# An antibody Fv against a Hyphomonadaceae histidine kinase, mutation by mutation

The surface this binder covers is mainly one face of a helix and the loops at either end of it, on a histidine kinase from a Hyphomonadaceae bacterium. The sequence used may be just one domain of that protein. None of these binders has been made or assayed, so every structure and every effect on binding is a computed prediction.

Target sequence: MRVIDVLQGKQASLITIFADRPLAEAIALMSAHQVGSVVATDLAGKPIGIITEPDIVSVVAAGGAASLSQRLCAAMRAPAPTCDPDDSVAHALALMTRSRVRYLLAARDGRTFGLVSIGDLVKARLESAELESRVLRDMARGAVLARA

Starting Fv: VH: QVQLQQSDAELVKPGASVKISCKASGYTSGRNNIHWAKQKPEQGLEWIGYINLDDGDTKYNEKFKGKATLTADKSSSTAYMQLNSLTSEDSAVYFCKRGNVVHWGQGTTLTVSS VL: DIQMTQSPASLSVSVGETVTITCRASENIDFALAWYQQKQGKSPQLLVYATRILQDGVPSRFSGSGSGTQYSLKINSLQSEDFGSYYCQHWLFGLQTFGGGTRLEIK

Backbone model:
């Protein structure tokens, strides 16, 4: 299973915000969409970073609620961590672990395919393992019935 | 797309109970909360509470505790709101709403008449 | 609880005019504010969320602004289909409160 397969299953638009906007605005956007991250962009709409709930928690812990008036660019992870859309789920999970990131922007040749979370990849891997187990049991059952 | 289909209009007598349904269809990411709101004729909207369709978690506006009971059937993706001890003050259109902002049901008109 | 005071309660205006509707929150709601349009007998329809983000399909003559406790919806060059009721709503901490509404009527 590849990252692009997970993105197609999500059927979700990329949620973006200009990097000079206040952190409080990113929080409102996350809560409106009920997501844990948004992609920060430059003026041209090009993804340049990712801001996550843990990043916001860290900012507030250090500077209190007043820190939410800071711009996203001051708190985001930049450059945005990326993977190839044809990378395997296992490879992308390993990359997240090594890089200590929970999100990857799937991109190739300047084109953005979407954003995947560690939860998305874990869910896809678990569902794939469950499906494979059912298929193998059905094939084994069919082989037994054919011998009869 | 997400769609919410509510049960049909109800005409009931004072003192009775009624159960209004809201069936959710379509994929959503994030928390799967169904919110309920009341709107009396020519008046504003009042939030009643929410129920999460996945885990059954509920939260109520204090004004509606004892009046409204929220339940859910996860297998059918259906939320229910039961209204008890009905009076004419309960005559309203009741909306269900998925998530914080976007998806509203069509409304269920409740008429409480002697 | 956070109170939402919406004004004006009603407006009588002509097509082509510009209208501003305001909502004041009793405490800071940090951009967690949406605007809805409701036609008589219909469900509310989302216009603007997160203060300034237009919902897909909403005409650009609608705009939202504000911060802190003060928020506004502006409708430039009113069209005949814009008449109806308008509500603001916050959603801070998963709680929801609606403004009292604004009825926008043709003069």
């Amino acid at each position: 299973m590849r990252v692009i397969d997970v993105l197609q299953g999500k059927q979700a638009s990329l949620i973006t915000i200009f990097a000079d906007r206040p952190l409080a605005e990113a929080i409102a956007l996350m809560s409106a969409h009920q997501v844990g991250s948004v992609v920060a962009t430059d003026l041209a709409g090009k993804p340049i970073g990712i801001i996550t709930e843990p990043d916001i928690v860290s900012v507030v812990a250090a500077g209190g609620a007043a820190s939410l008036s800071q711009r996203l660019c001051a708190a985001m992870r930049a450059p945005a961590p990326t993977c190839d859309p044809d990378d395997s789920v296992a490879h992308a999970l390993a990359l997240m672990t090594r890089s200590r990131v929970r999100y990857l922007l799937a991109a190739r040749d300047g084109r953005t395919f979407g954003l995947v979370s560690i939860g998305d990849l874990v869910k896809a891997r678990l569902e794939s393992a469950e499906l494979e187990s059912r298929v193998l049991r059905d094939m084994a059952r069919g082989a037994v019935l054919a011998r009869a | 797309q997400v769609q919410l289909q509510q049960s049909d209009a109800e005409l009931v007598k004072p003192g009775a109970s009624v159960k209004i349904s809201c069936k959710a269809s379509g994929y959503t990411s994030g928390r799967n909360n169904i919110h309920w709101a009341k709107q009396k004729p020519e008046q504003g909207l009042e939030w009643i509470g929410y129920i999460n369709l996945d885990d059954g978690d509920t939260k109520y506006n204090e004004k509606f505790k004892g009046k409204a009971t929220l339940t859910a059937d996860k297998s059918s993706s259906t939320a229910y709101m039961q209204l008890n001890s009905l009076t004419s003050e309960d005559s309203a259109v009741y909306f269900c709403k998925r998530g914080n902002v976007v998806h509203w049901g069509q409304g269920t008109t409740l008429t409480v008449s002697s | 609880d956070i109170q939402m005071t919406q004004s004006p309660a009603s407006l009588s205006v002509s097509v082509g005019e510009t209208v501003t509707i305001t909502c004041r929150a009793s405490e800071n709601i940090d951009f967690a504010l949406a605007w809805y349009q409701q036609k008589q007998g219909k469900s509310p329809q989302l216009l603007v969320y997160a203060t300034r983000i237009l919902q897909d399909g909403v005409p650009s003559r609608f705009s939202g602004s504000g911060s802190g406790t003060q928020y506004s919806l502006k409708i430039n060059s009113l069209q005949s289909e814009d008449f109806g009721s308008y509500y603001c709503q916050h959603w801070l901490f998963g709680l929801q409160t609606f403004g009292g509404g604004t009825r926008l009527e043709i003069k």

Residues are numbered sequentially along each chain, not by an antibody scheme. The target's helix presents A24, E25, A28, L29, S31, A32 and H33, with R21 and P22 just before it and Q34 and V35 just after. At the start, the light chain lies along the helix, while heavy-chain CDR-H3 and CDR-H1 meet its far end and the following loop. Each step makes one mutation in the parent, meaning the best design so far, and is judged against it.

## Step 1: heavy-chain G99T

Q: What happens when G99T puts a threonine into CDR-H3?

A: The variant is predicted to bind worse, and the parent stays. Heavy-chain G99 only brushes the target's Q34, and with threonine the complex has no reliable pose from which to read new contacts. Glycine allows tight spacing and backbone angles that a β-branched residue resists, so it may be shaping the loop for its neighbors.

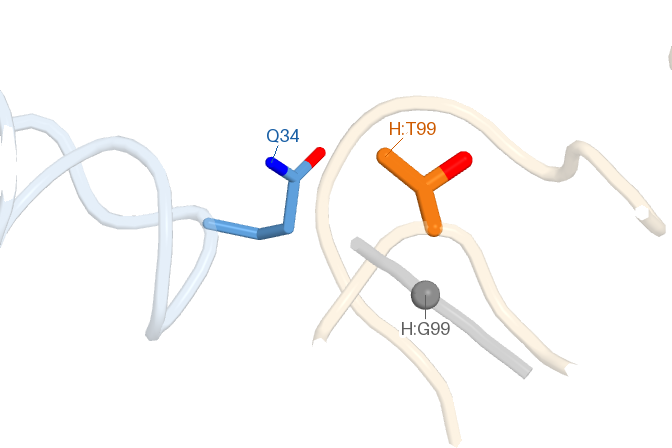
Heavy-chain G99T near the target's Q34, with the old side chain in gray, the new one in orange and target residues in blue. In every panel, a dashed line is a polar contact in that particular model; the discussion ignores those that don't recur across predictions.

## Step 2: light-chain A50M

Q: How does the design respond to A50M in CDR-L2?

A: It is predicted to bind far worse, and the mutation is dropped. Light-chain A50 rests against the target's A28 and L29, whereas the methionine variant cannot be placed with confidence. Methionine suits a nonpolar patch chemically, so the likely problem is size: the loop seems to sit too close to the helix for a long side chain.

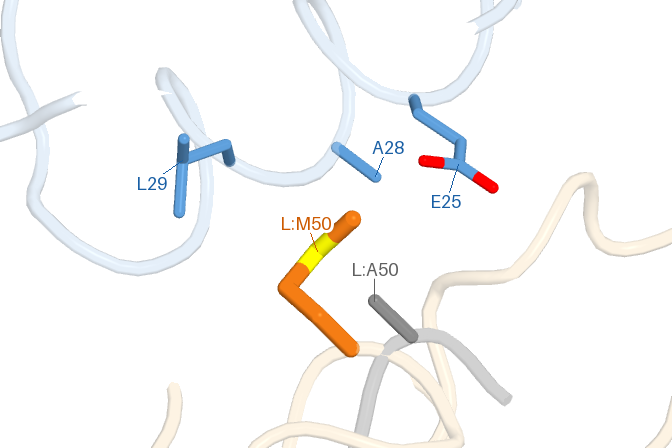
Light-chain A50M with the target's E25, A28 and L29.

## Step 3: light-chain R52H

Q: What does R52H do in CDR-L2?

A: The histidine variant is expected to bind worse, so arginine remains. Light-chain R52 forms a salt bridge with the target's E25 and packs against both E25 and R21, although R21 shares its positive charge. Histidine avoids that like-charge pairing and still touches and hydrogen-bonds to E25, while light-chain I53 settles against the target's L29. The salt bridge is gone, however, which suggests that it is worth more than the nearby repulsion costs.

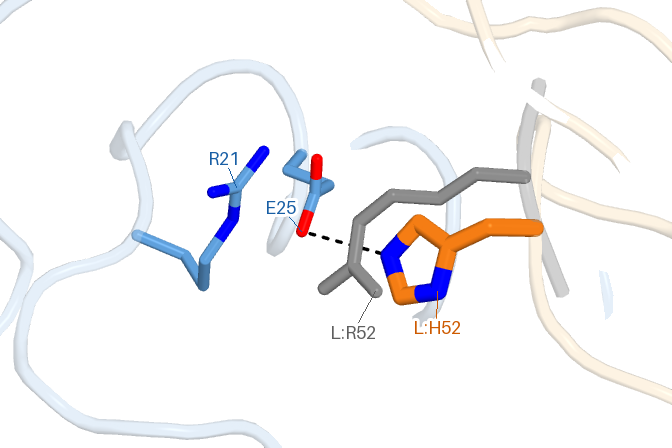
Light-chain R52H with the target's R21 and E25.

## Step 4: heavy-chain V101P

Q: Where does V101P, in CDR-H3, leave the design?

A: Far worse binding is predicted, and the parent is unchanged. Heavy-chain V101 lies against the target's A32, but the proline variant yields no dependable pose. Proline is also small and nonpolar, yet it restricts the backbone and removes an amide hydrogen, which could distort this short loop.

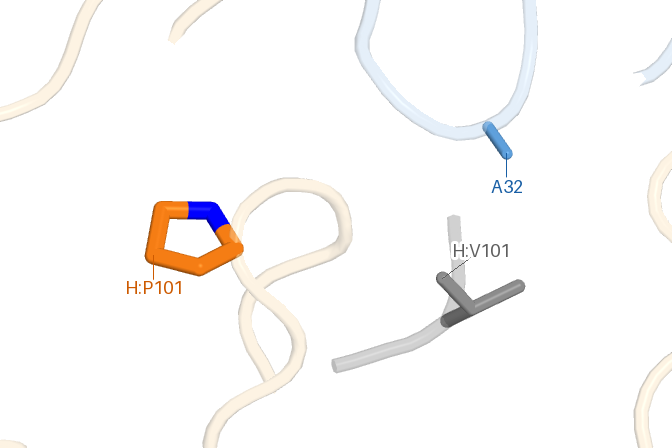
Heavy-chain V101P beside the target's A32, with the variant overlaid on the parent's pose.

## Step 5: heavy-chain R31K

Q: What follows from R31K, which trades one positive residue for another in CDR-H1?

A: Predicted binding is about the same, and the mutation is not adopted. Heavy-chain R31 hydrogen-bonds to the target's Q34 through its backbone, while lysine only grazes Q34. Neither that bond nor the arginine side chain appears to be decisive.

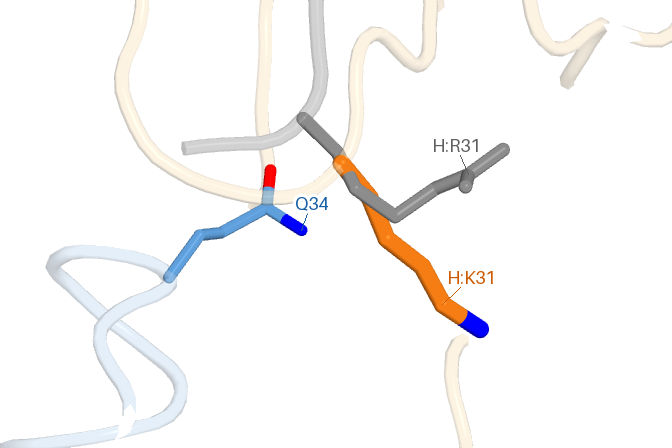
Heavy-chain R31K next to the target's Q34.

## Step 6: light-chain A50L

Q: How does a branched side chain, A50L, fare in CDR-L2?

A: This variant is predicted to bind worse, so alanine stays. Leucine keeps the contacts with the target's A28 and L29 and also reaches E25. Hydrogen bonds appear elsewhere, from heavy-chain N100 to the target's S31, from light-chain W91 to the backbone of the target's A28, and between the backbones of heavy-chain R31 and the target's Q34.

Against these gains, light-chain F31 loses its packing on the target's P22 and A24, and light-chain R52 no longer rests on the target's R21. As with methionine, the inference is that extra bulk here disturbs the way the light chain sits on the helix.

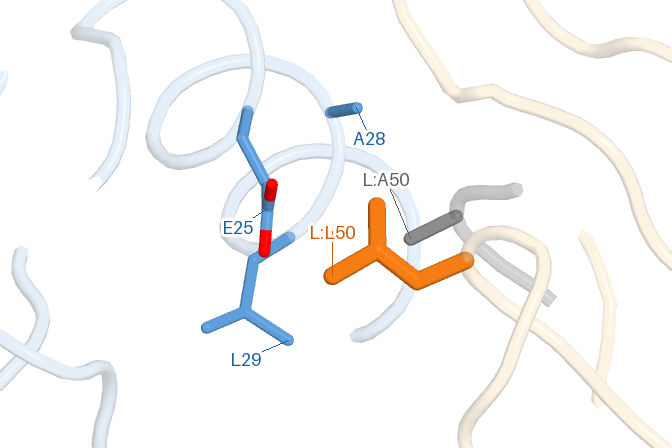
Light-chain A50L with the target's E25, A28 and L29.

## Step 7: light-chain W91Y

Q: What comes of W91Y, an exchange of aromatic residues in CDR-L3?

A: The tyrosine variant is predicted to bind better and becomes the parent. Light-chain W91 covers the target's A28, S31 and A32 and hydrogen-bonds to S31. Tyrosine covers the same residues but bonds to the backbone of A28 instead. Heavy-chain N100 gains a hydrogen bond to the target's S31, and light-chain R52 stops packing on the target's R21.

Small target side chains leave a shallow surface with accessible backbone, which plausibly suits a flat ring tipped with a hydroxyl. Similar hydrogen bonds appeared with A50L, so they probably help only when the surrounding fit holds.

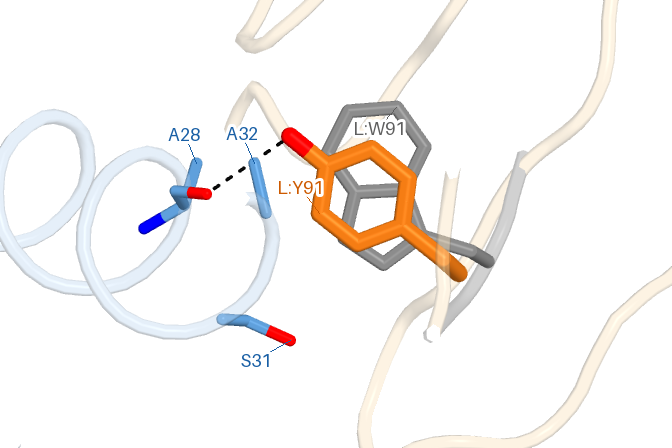
Light-chain W91Y with the target's A28, S31 and A32.

## Step 8: heavy-chain V102F

Q: What is the effect of V102F in CDR-H3?

A: Better binding is predicted, and V102F joins W91Y in the parent. Heavy-chain V102 has no consistent contact with the target, while phenylalanine packs against its A32 and H33. The larger ring probably spans a gap that valine cannot, covering an alanine methyl group and meeting the histidine.

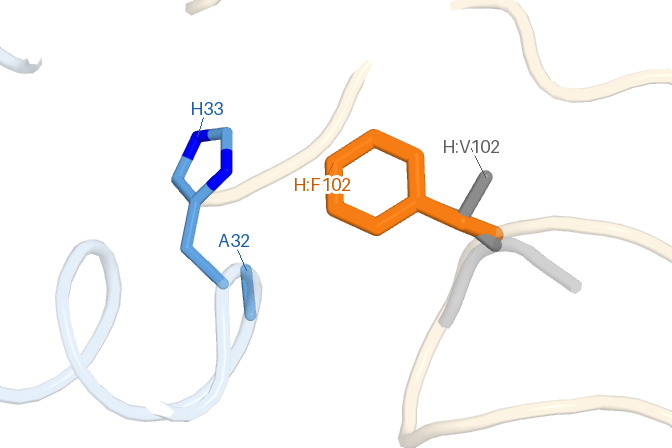
Heavy-chain V102F with the target's A32 and H33.

## Step 9: light-chain I53Y

Q: How does I53Y in CDR-L2 compare with the parent?

A: It is expected to bind better, and it is carried forward with W91Y and V102F. Light-chain I53 makes only glancing contact with the target's L29. Tyrosine packs against L29 and E25 and hydrogen-bonds to E25. It seems well matched to this mixed surface, offering a ring to the leucine and a hydroxyl to the glutamate.

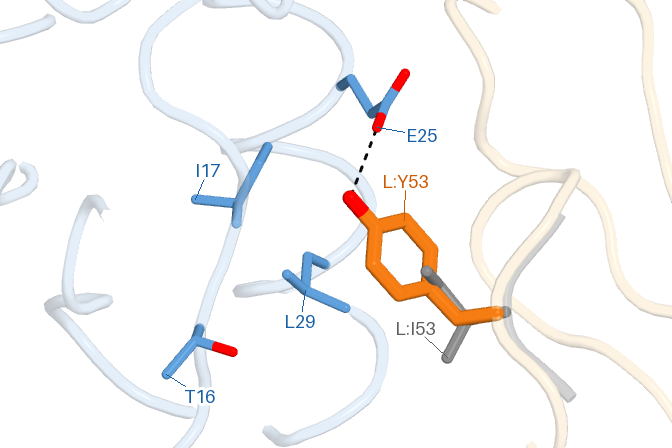
Light-chain I53Y with the target's T16, I17, E25 and L29.

## Step 10: heavy-chain S29R

Q: What does S29R, a long charged side chain in CDR-H1, do to the design?

A: The prediction is essentially unchanged, so serine is retained. Heavy-chain S29 skims the target's Q34 and V35. Arginine packs on V35 and makes a hydrogen bond from its own backbone to Q34. These additions bring no clear benefit, perhaps because ordering a flexible side chain at the rim costs about as much as it returns.

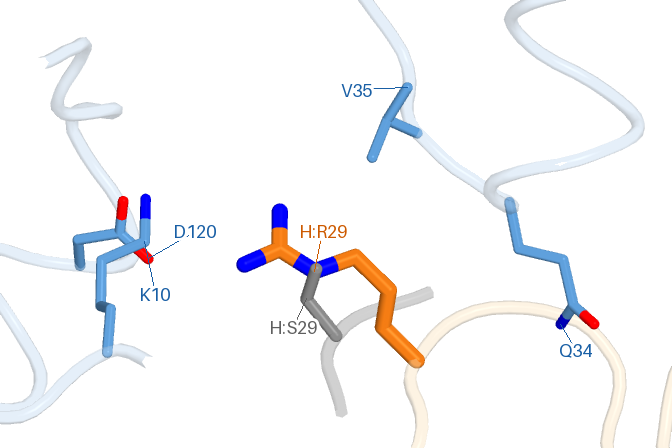
Heavy-chain S29R with the target's K10, Q34, V35 and D120.

## Step 11: light-chain F31Y

Q: What happens when F31Y adds a hydroxyl in CDR-L1?

A: The two designs are predicted to bind about equally well, and the parent keeps phenylalanine. Either ring at light-chain position 31 packs on the target's P22, A24 and E25, and the hydroxyl finds no hydrogen-bond partner on the target. Elsewhere, heavy-chain Y27 gains contact with the target's K123, to no evident effect. The shared ring appears to do the work.

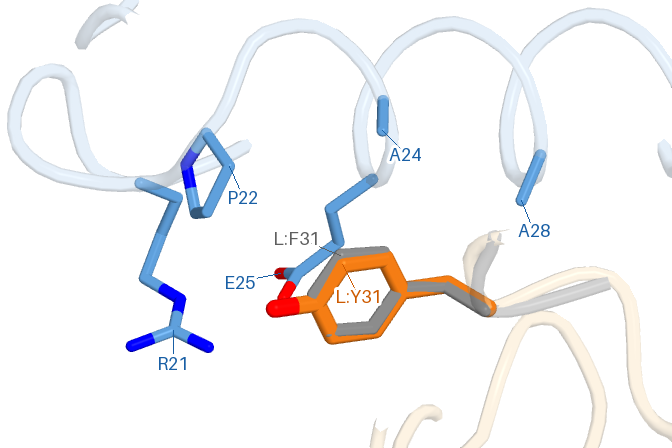
Light-chain F31Y with the target's R21, P22, A24, E25 and A28.

## Step 12: light-chain Y49L

Q: How does the framework mutation Y49L turn out?

A: Binding is computed to be much the same, and tyrosine stays. Light-chain Y49 packs on the target's L29, A32 and H33 and hydrogen-bonds to H33. Leucine keeps the packing on A32 and H33 but gives up L29 and the hydrogen bond, and light-chain R52 loses its packing on the target's E25. The contacts do not explain why these losses cost so little.

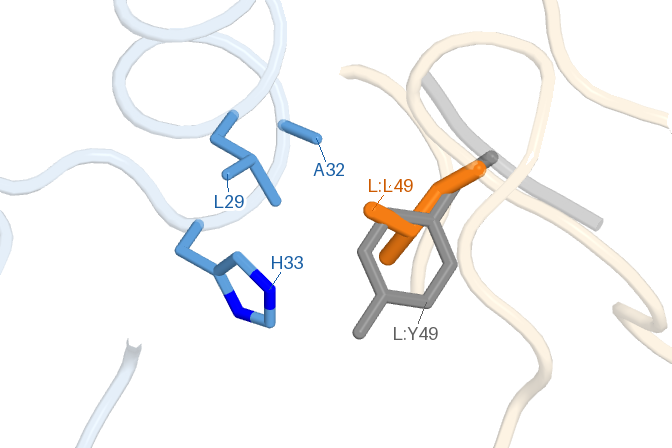
Light-chain Y49L with the target's L29, A32 and H33.

## Step 13: heavy-chain T28I

Q: What results from making CDR-H1 more hydrophobic with T28I?

A: No real change in binding is predicted, and the mutation is set aside. Heavy-chain T28 makes no lasting contact, and isoleucine only just reaches the target's Q34. Neighboring heavy-chain S29 gains backbone-mediated hydrogen bonding with Q34, but once again, closer contact with this target loop seems to matter little.

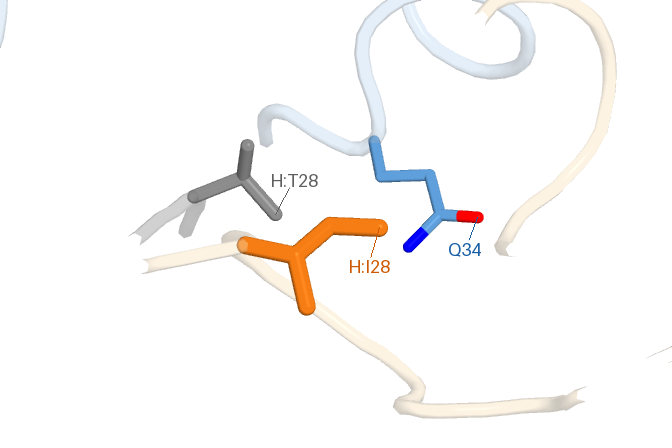
Heavy-chain T28I near the target's Q34.

## Step 14: light-chain Y91L

Q: What does Y91L, an aliphatic replacement in CDR-L3, do?

A: The leucine variant is predicted to bind far worse, so tyrosine is kept. Light-chain Y91 covers the target's A28, S31 and A32 and hydrogen-bonds to the backbone of A28, whereas leucine merely brushes S31. Tryptophan and tyrosine both provide a broad ring and a hydrogen-bond donor. Leucine loses both at once, so their separate contributions cannot be told apart.

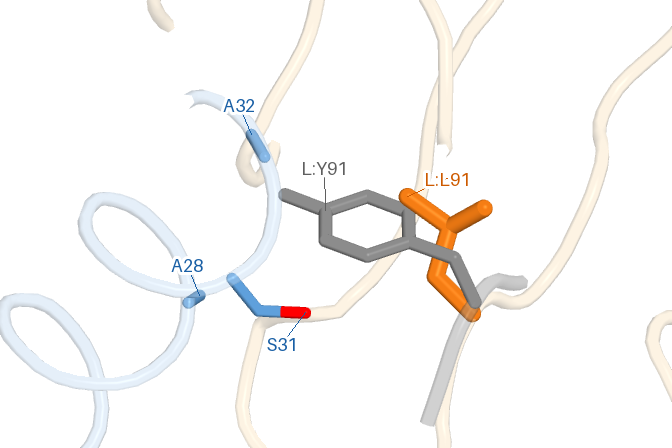
Light-chain Y91L with the target's A28, S31 and A32.

## Step 15: heavy-chain R31K

Q: How does R31K behave in a parent that now carries W91Y, V102F and I53Y?

A: It is predicted to bind about as well as the parent, and arginine remains. This time lysine preserves the backbone hydrogen bond from heavy-chain position 31 to the target's Q34. The outcome is similar with or without that bond, which suggests that it contributes little.

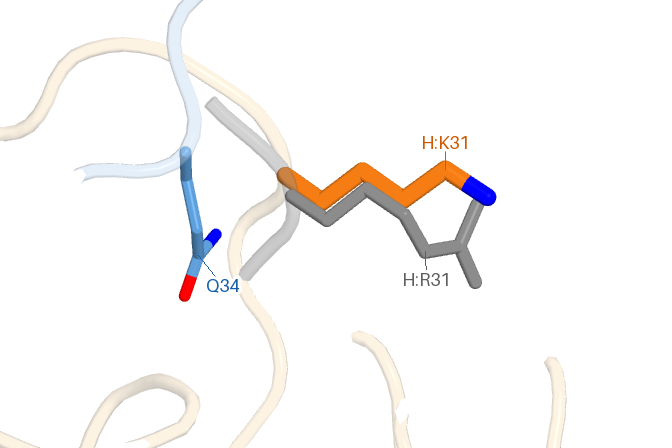
Heavy-chain R31K beside the target's Q34.

## The final design and what this target wants

The best design combines light-chain W91Y and I53Y with heavy-chain V102F. It is predicted to bind far better than the starting Fv, and its interface is modelled with confidence.

Final Fv: VH: QVQLQQSDAELVKPGASVKISCKASGYTSGRNNIHWAKQKPEQGLEWIGYINLDDGDTKYNEKFKGKATLTADKSSSTAYMQLNSLTSEDSAVYFCKRGNVFHWGQGTTLTVSS VL: DIQMTQSPASLSVSVGETVTITCRASENIDFALAWYQQKQGKSPQLLVYATRYLQDGVPSRFSGSGSGTQYSLKINSLQSEDFGSYYCQHYLFGLQTFGGGTRLEIK

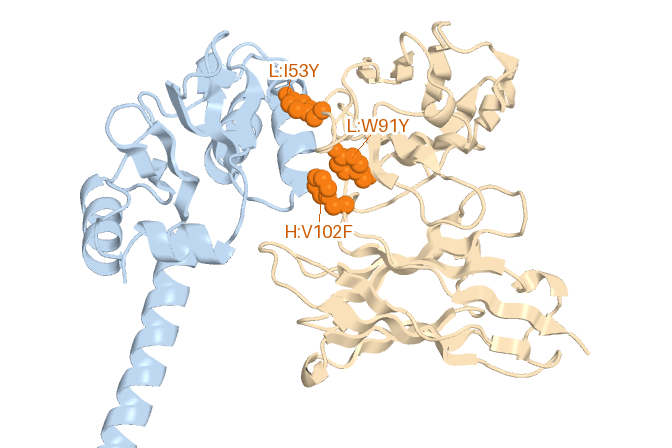
The whole final complex, with the target in pale blue, the binder in pale orange and the side chains that differ from the start as orange spheres.

The predictions favor aromatic side chains laid along the target's helix. Light-chain position 91 does best with tyrosine, which covers the target's A28, S31 and A32 and bonds to the helix backbone. Heavy-chain position 102 favors phenylalanine against the target's A32 and H33, and light-chain position 53 favors tyrosine across the target's E25 and L29. Light-chain R52 is best left to form its salt bridge with the target's E25, and light-chain position 50 is best kept as a small alanine. In CDR-H3, heavy-chain G99 and V101 are worth preserving around N100, which hydrogen-bonds to the target's S31.

Other positions look more tolerant. Light-chain position 31 accepts phenylalanine or tyrosine, light-chain position 49 accepts tyrosine or leucine, and the CDR-H1 mutations tried near the target's Q34 make little predicted difference. The changes to avoid, according to the predictions, are added bulk at light-chain 50, loss of the salt bridge at light-chain 52, loss of the polar aromatic ring at light-chain 91, and residues that constrain the backbone at heavy-chain 99 or 101.